# Editing a nanobody against a DUF7736 domain protein, one candidate at a time

The target is a DUF7736 domain-containing protein from the Parcubacteria group.

Target sequence: MEKLFHIGDVLSVTTGYIVSSRQLDGISDIVKFMTGDNSLCRHQVPRASEECKPYLLEQYPQLRGVDASGVTSENWQKWIDEQVARFGEKLSVRPIPEERHKFRNPLDELQKLMGADKVIPISVY

Starting nanobody, with residues counted sequentially along the chain: QVQLQESGGGLVAAGGSLRLSCAASGNTSNIYVVGWYRQAPGKERELVASIDSDGLPLYADSVKGRFTISRDNAKNTVYLAMASLKPEDTAVYYCAALVPLRGGPLRIKEVFTSYWGQGTQVTVSS

This is the structural model for those sequences.
Amino acid sequence: MEKLFHIGDVLSVTTGYIVSSRQLDGISDIVKFMTGDNSLCRHQVPRASEECKPYLLEQYPQLRGVDASGVTSENWQKWIDEQVARFGEKLSVRPIPEERHKFRNPLDELQKLMGADKVIPISVY
Amino acid sequence: QVQLQESGGGLVAAGGSLRLSCAASGNTSNIYVVGWYRQAPGKERELVASIDSDGLPLYADSVKGRFTISRDNAKNTVYLAMASLKPEDTAVYYCAALVPLRGGPLRIKEVFTSYWGQGTQVTVSS
């Protein structure tokens, strides 16, 4: 089974930056499709995205060199138009193997994320 | 950068109701999730309810049907309406916010930190 996704949804997963025109909704949609887990909550999307990234790069190795670290709200439209010109507007995406996705209780996962006073440096800003 | 202040705790008889408030101030535009935790003496903190930036609530099984979490974006305030209170609900209740670290374009793998209120005591007498 395959499904079409906008290049911005795909590149969000492969680059790790939110470059989808639908922001987290677009990323949530592609990772829900790829993992088969329609119950994913917003705080679970980053983990699912990490699971999906290597499989998108296997399907589209040409995306490995794409860097989005300099994308801002001001230059996003120009940047995404360049990616559309290079790679096409929509890509056909296959799911990951079911056993590669970890189904986790959303409340338990949120408790772990919020239960510690950790400060992790943001390397990009 | 985010300050949280709980209010609304107190002493209530079993079967009663309370509404807790968690007022957020400071740099609140990037709060992704607000949760209510409670901690009874000698126990670990447990998350009892959360609400994300889309307004979708989650509840622990122990409070489903009795507690309701809600948000007023204009006031930057999250509420926990607690009904049918039981003595085992007695605890210090904390609100906490999950916030990405500052600045720049947003990453899917946001590096988060949490901000916590000072807590408000809820005591349910039999």

Nothing here was measured at the bench: the structures and the effects on binding are all computed by a structure prediction model.

## Y59M

The first candidate carried Y59M, in the binder's CDR2. Relative to the parent, meaning the best design so far and here the starting nanobody, predicted binding persisted unchanged. The parent's Y59 only grazed L107, on a target helix. The model did not place the edited candidate confidently, so M59 has no contacts to read. Position 59 probably contributed too little for the swap to matter. The parent stayed as it was.

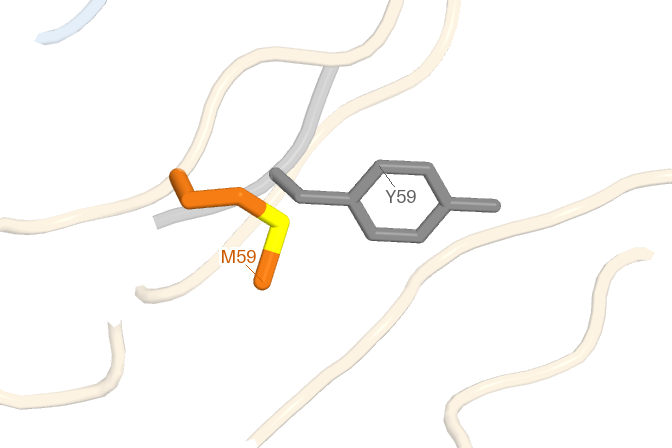
Close-up of Y59M, with the old side chain in gray and the new one in orange; no target residue (blue in these views) is close enough to be drawn. The close-ups each come from a single predicted structure, whose polar contacts are dashed; the text follows the consensus of the predictions, so the two can differ.

## S114A

Next came S114A, in the binder's CDR3. Compared with the parent, this candidate showed a predicted loss of affinity for the target. The S114 side chain had hydrogen-bonded to the backbone of A116, in a target loop. Alanine's methyl group cannot form such a bond, which may account for the decline, although the candidate's pose was too uncertain to confirm it. The edit was dropped.

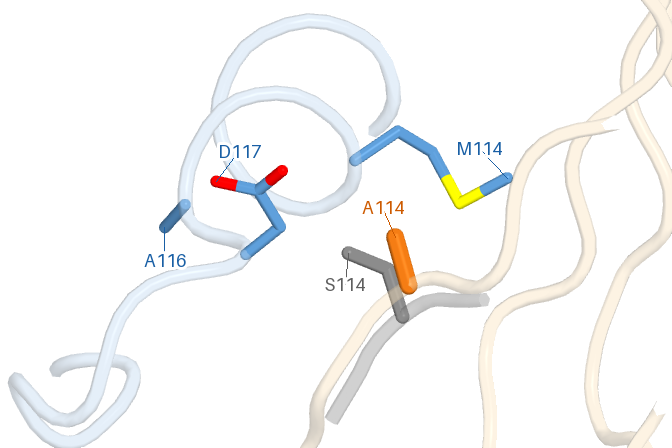
Close-up of S114A, with the target's M114, A116 and D117.

## Y59D

This candidate returned to CDR2 with Y59D, putting an acid where the tyrosine had been. When the edit was introduced into the parent, predicted binding to the target held steady. The old side chain had made only slight contact with the target's L107, and the model again offered no trustworthy placement for the new one. Losing a large aromatic ring and gaining a negative charge made no predicted difference, consistent with a position that carries little of the binding. The parent was kept.

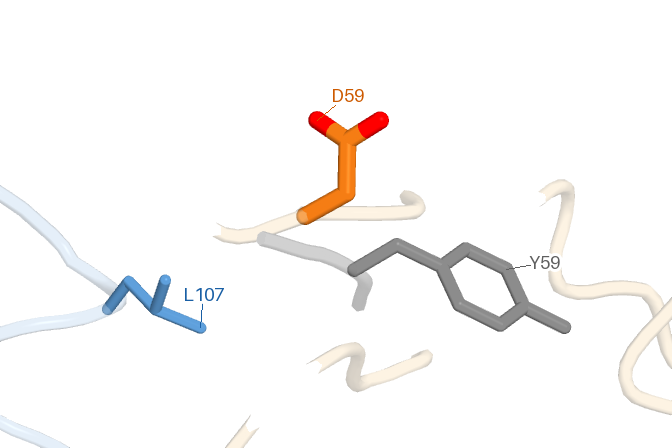
Close-up of Y59D, with the target's L107.

## L98E

Here the edit was L98E, in CDR3. Relative to the parent, predicted binding deteriorated. The binder's L98 had rested against L113 and M114, two hydrophobic residues on a target helix. Glutamate is charged, and burying it against such greasy neighbors is likely to be costly. The model could not settle on a pose, so that remains an inference from the parent's contacts. The leucine stayed.

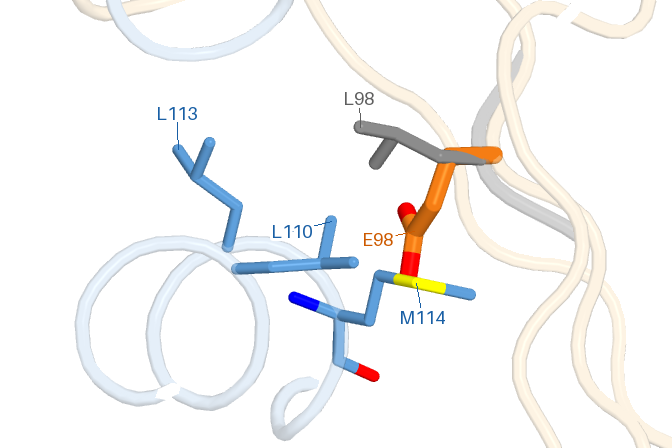
Close-up of L98E, with the variant laid onto the earlier design's pose, beside the target's L110, L113 and M114.

## L106P

L106P placed a proline in CDR3. Compared with the parent, the candidate showed no predicted change in affinity for the target. L106 had paired with I18, in a target loop, through a backbone-to-backbone hydrogen bond, and its side chain had also touched I18. A proline might have been expected to disturb that arrangement, yet the prediction did not register a cost. Without a reliable pose for P106, the contacts cannot say why. The parent went on unaltered.

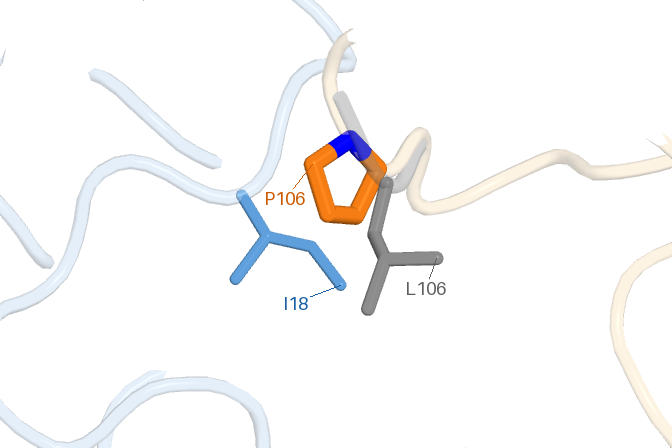
Close-up of L106P, with the target's I18.

## S114K

A second edit at position 114 was S114K. When it was introduced into the parent, predicted binding to the target held steady. The serine's hydrogen bond to the backbone of A116 gave way to lysine hydrogen bonds with the backbones of M114 and G115, plus contact with the M114 side chain. The whole pose shifted: the binder's Y32 gained a hydrogen bond to the backbone of H43, while Y37 lost one to the backbone of Q111. Unlike alanine, lysine can still hydrogen-bond, which may be why this edit cost nothing. It brought no gain either, so the serine remained.

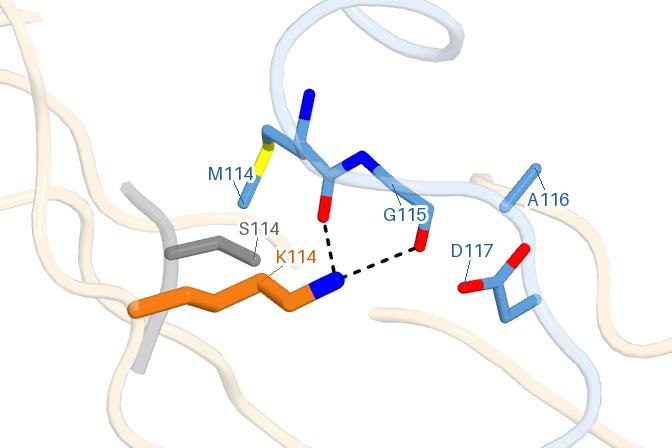
Close-up of S114K, with the target's M114, G115, A116 and D117.

## E110D

E110D shortened an acidic side chain in CDR3 while keeping its charge. Relative to the parent, predicted binding improved by a large margin. Neither E110 nor D110 made a steady contact with the target, so the benefit did not come through a visible contact of its own. Elsewhere, the binder's Y32 gained a hydrogen bond to H43, and the backbone of L47 gained one to Q111. S53 and D54 both let go of R42, the latter giving up a salt bridge. These contacts do not fully explain so large an effect. The candidate became the new parent.

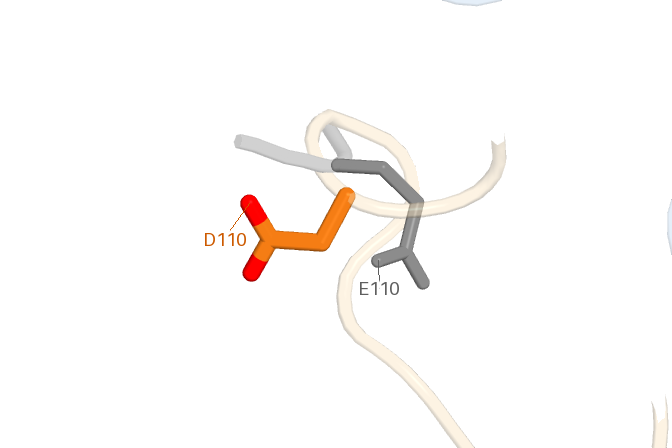
Close-up of E110D; no target residue is close enough to be drawn.

## Y32D/P105V

Two edits came together: Y32D in CDR1 and P105V in CDR3. Compared with the parent, which now carried D110, this candidate showed no predicted change in affinity. Y32 had lain against R42 and H43 and hydrogen-bonded to H43; D32 touched only R42 but formed a salt bridge with it. V105 kept the proline's contacts with V71 and T72 and added Y17. F112 also gained contact with P46. The new charge pairing may simply have offset the lost H43 contacts, but the pair cannot be separated. Neither edit was carried forward.

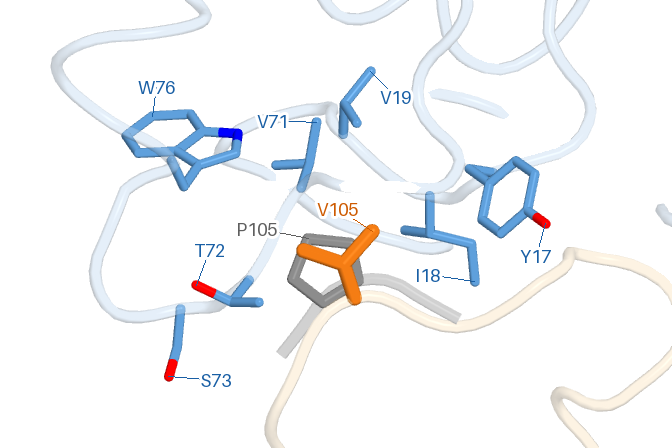
Close-up of P105V, with the target's Y17, I18, V19, V71, T72, S73 and W76.

## S50Y/L98W

This candidate combined S50Y in CDR2 with L98W in CDR3. When both were introduced into the parent, predicted binding to the target declined sharply. S50 had been in slight contact with L107 and L110, while L98 lay against L113 and M114. Both edits installed bulky aromatic rings, and crowding is a plausible cause. No confident pose emerged to test the idea, and nothing shows which edit did more harm. Both were abandoned.

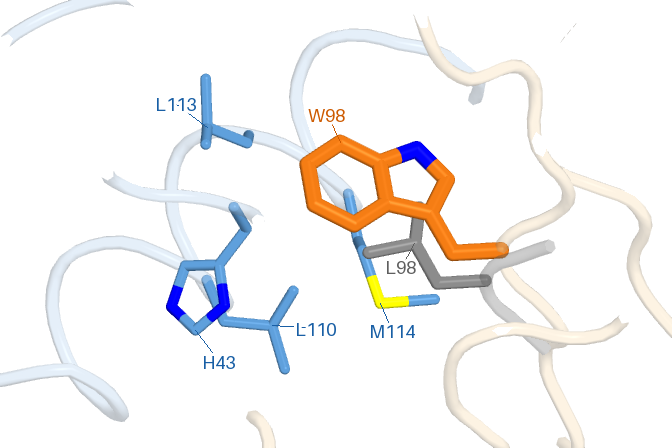
Close-up of L98W, with the target's H43, L110, L113 and M114.

## Y32E

Y32E put the other acidic residue at position 32, this time alone. Relative to the parent, predicted binding improved. The tyrosine's hydrogen bond and packing with H43 disappeared; E32 instead lay against R42 and formed a salt bridge with it. F112 again picked up contact with P46. Pairing opposite charges is a reasonable explanation, but not a complete one: D32 made the same contacts in its candidate without a predicted gain, though P105V was present there too. E32 joined the parent.

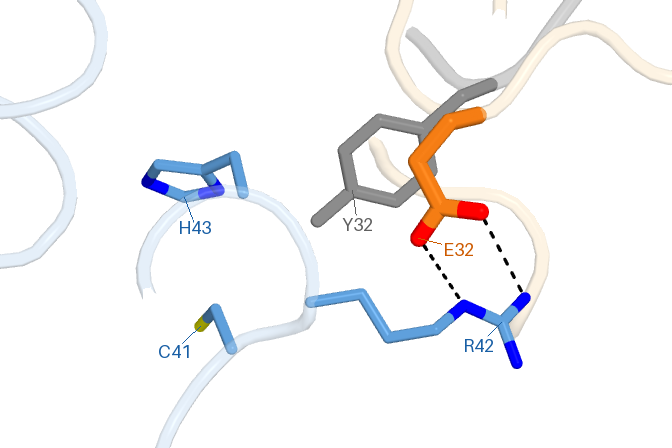
Close-up of Y32E, with the target's C41, R42 and H43.

## L106R/I108A

Two CDR3 edits were made together, L106R and I108A. Compared with the parent, the candidate showed a large predicted loss of affinity for the target. Both positions kept their backbone-to-backbone hydrogen bonds, 106 with I18 and 108 with G16. What vanished was the packing of the I108 side chain against S12, G16, I27, P46 and S49. Y37 gained a hydrogen bond to the backbone of L110. Alanine is probably too small to replace isoleucine here, though the contribution of R106 cannot be ruled out. The parent held its place.

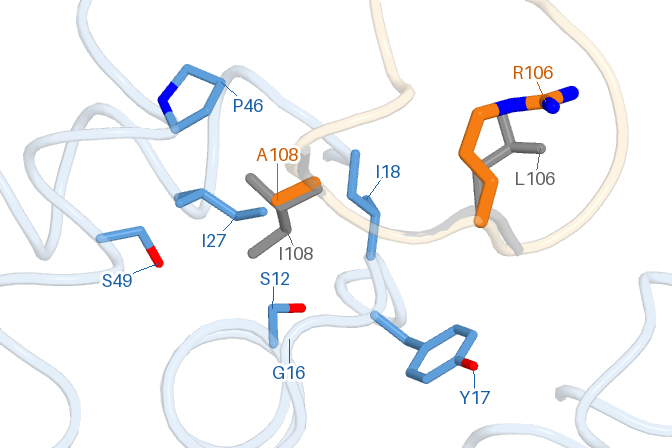
Close-up of I108A and L106R, with the target's S12, G16, Y17, I18, I27, P46 and S49.

## D52L

D52L replaced an acid in CDR2 with a hydrophobic side chain. When it was introduced into the parent, predicted binding to the target improved. D52 had made no steady contact; L52 packed against C41, in a target loop. The binder's Y37 also gained a hydrogen bond to the backbone of L110. Leucine's greasy side chain likely suits this neighbor better than a charged one. The edit was carried forward.

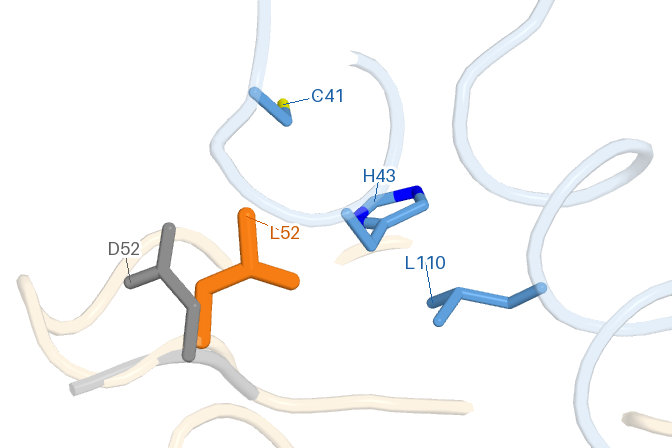
Close-up of D52L, with the target's C41, H43 and L110.

## L101P

L101P introduced a proline into CDR3. Relative to the parent, predicted binding deteriorated severely. Position 101 had no steady contact with the target before or after the edit, so the contacts do not explain the result. Proline restricts the backbone, and the loop may have lost a shape it needed, but that is only a guess. The leucine was retained.

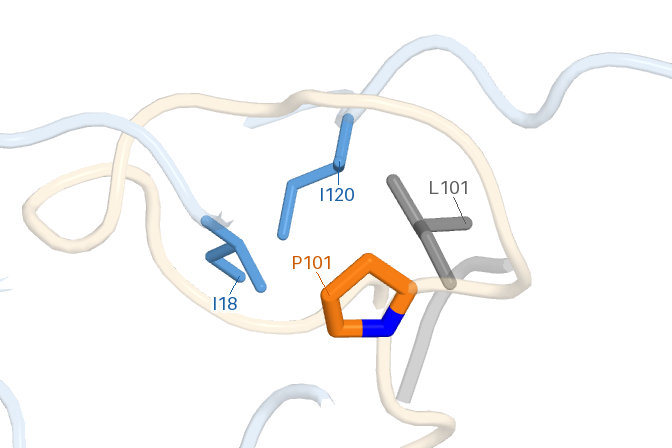
Close-up of L101P, with the target's I18 and I120.

## G103N/P105V

This candidate paired G103N with P105V, both in CDR3. Compared with the parent, it showed no predicted change in affinity for the target. Neither G103 nor N103 touched the target steadily. As before, V105 held on to V71 and T72 and added Y17, while S114 gained contact with M114. The extra contacts were perhaps too minor to count. The parent remained in place.

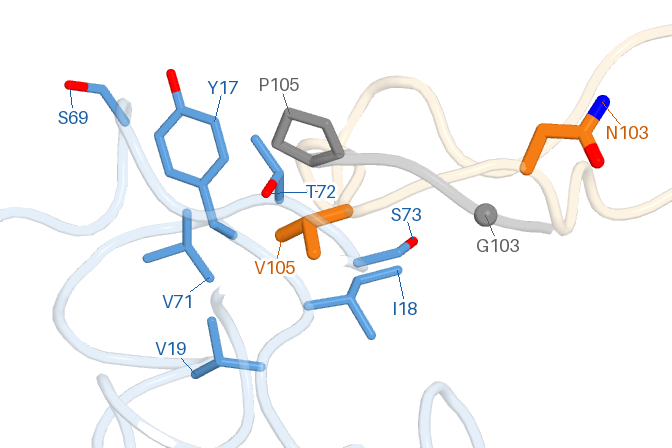
Close-up of P105V and G103N, with the target's Y17, I18, V19, S69, V71, T72 and S73.

## V33A/S50N

V33A in CDR1 and S50N in CDR2 were introduced together. With both in the parent, predicted binding to the target improved. A33 still packed against L110, and N50 now did too, where S50 had made only slight contact. The pose shifted: L52 reached H43, L98 reached L110 and S114 reached M114. In exchange, Y37 lost its hydrogen bond to the backbone of L110, and the backbone of R45 lost one to Q111. The smaller alanine may have made room for the larger asparagine, but the two were never tested apart. Both entered the parent.

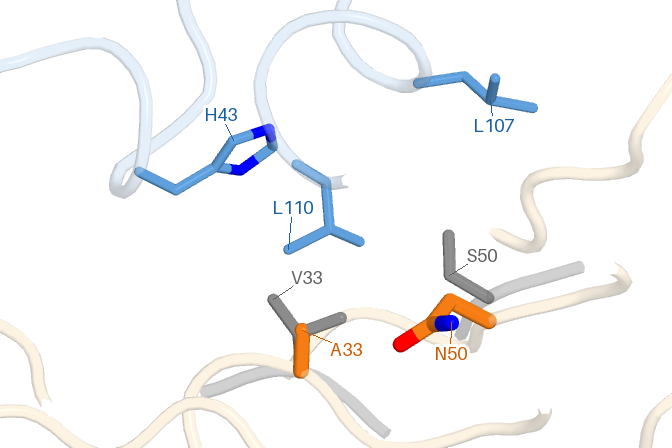
Close-up of V33A and S50N, with the target's H43, L107 and L110.

## E32D/L98Y

E32D in CDR1 was combined with L98Y in CDR3. Relative to the parent, predicted binding deteriorated severely. D32 kept both the contact and the salt bridge with R42. Y98 kept L110, L113 and M114 and added H43. The losses lay elsewhere: L47 gave up its packing on L110 and its backbone hydrogen bond to Q111, and L52 left C41, while V111 gained L24. The bulkier tyrosine may have disturbed these neighbors, though the shorter acid could share the blame. Both edits were discarded.

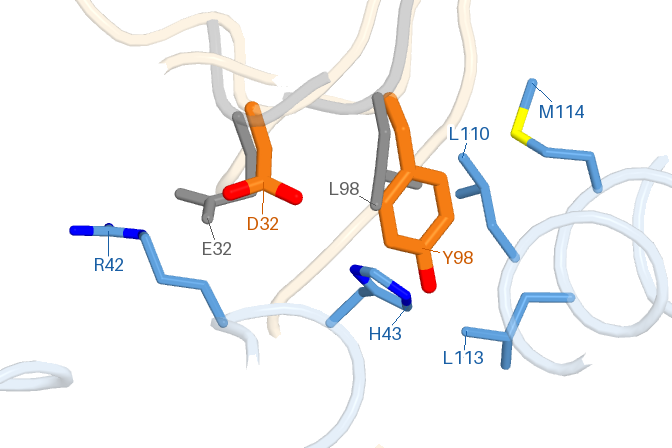
Close-up of L98Y and E32D, with the target's R42, H43, L110, L113 and M114.

## L58H

L58H was a single edit in CDR2. Compared with the parent, the candidate showed a large predicted loss of affinity for the target. L58 had packed against P106 and L107; H58 kept only L107. In a shifted pose, L52 and L56 moved onto L107, but L47 lost both L107 and L110, and E32 lost its packing on R42. Histidine is more polar than leucine and probably a poorer match for this hydrophobic surface. The leucine stayed.

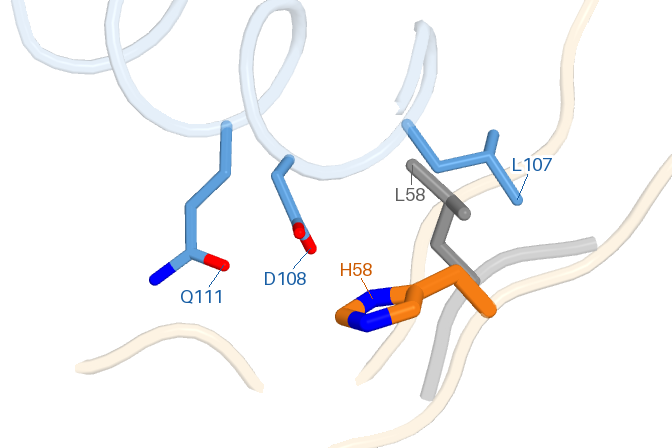
Close-up of L58H, with the old binder laid onto the new pose, beside the target's L107, D108 and Q111.

## G104T

G104T added a side chain in CDR3. When it was introduced into the parent, predicted binding to the target held steady. G104 had only brushed S73, whereas T104 packed against T72. Nearby, P105 gained Y17 and S69, and L106 gained I18. These added contacts brought no predicted benefit, and they do not show why. The parent was left unchanged.

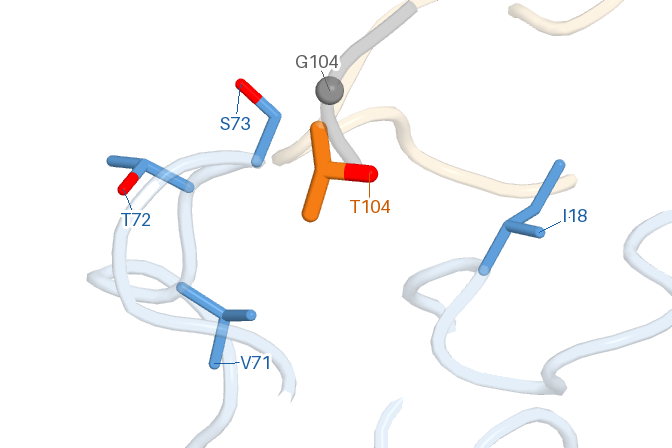
Close-up of G104T, with the target's I18, V71, T72 and S73.

## The best design

The best design overall was the parent carrying Y32E, V33A, S50N, D52L and E110D. Its predicted binding was far better than the starting nanobody's, and its modelled interface was confident.

Final sequence: QVQLQESGGGLVAAGGSLRLSCAASGNTSNIEAVGWYRQAPGKERELVANILSDGLPLYADSVKGRFTISRDNAKNTVYLAMASLKPEDTAVYYCAALVPLRGGPLRIKDVFTSYWGQGTQVTVSS

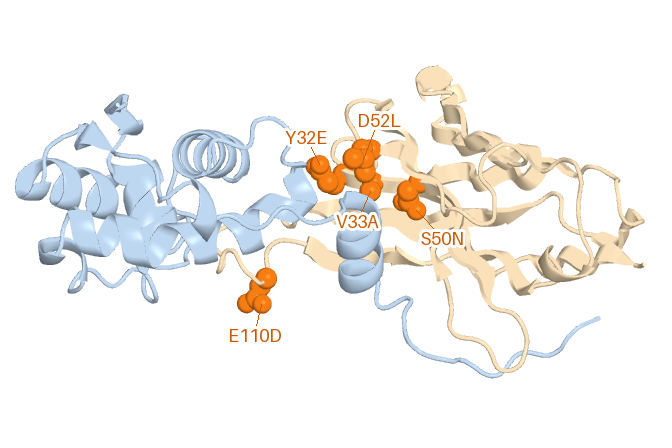
The whole final complex, with the target in pale blue, the binder in pale orange, and the side chains that differ from the start shown as orange spheres.

## What this target wants from a binder

The predictions favor a hydrophobic core against the target helix bearing L107, L110, L113 and M114. The binder's L47, L58 and L98 supply it. Histidine at 58 and glutamate at 98 each hurt when tested alone; tryptophan and tyrosine at 98 also appeared in losing candidates, but always beside another edit. Leucine at 52 adds to this surface near C41 and H43. Alanine at 33 with asparagine at 50 is favored as a pair.

A second anchor is I108, which fills a site formed by S12, G16, I27, P46 and S49. A sizable aliphatic side chain seems to be needed there, with some doubt because I108A was tested only alongside L106R.

Near R42, the predictions favor glutamate at 32. Aspartate can form the same salt bridge, but was never tested alone. At 114, a side chain able to hydrogen-bond looks safer than alanine. Aspartate at 110 is strongly favored, for reasons the contacts leave open.

Positions 59 and 104 tolerated the edits tried, as did 105 in its two pairings. Above all, the predictions advise against putting charge or extra polarity into the leucine-rich core, and against proline at 101, even though that residue never touches the target.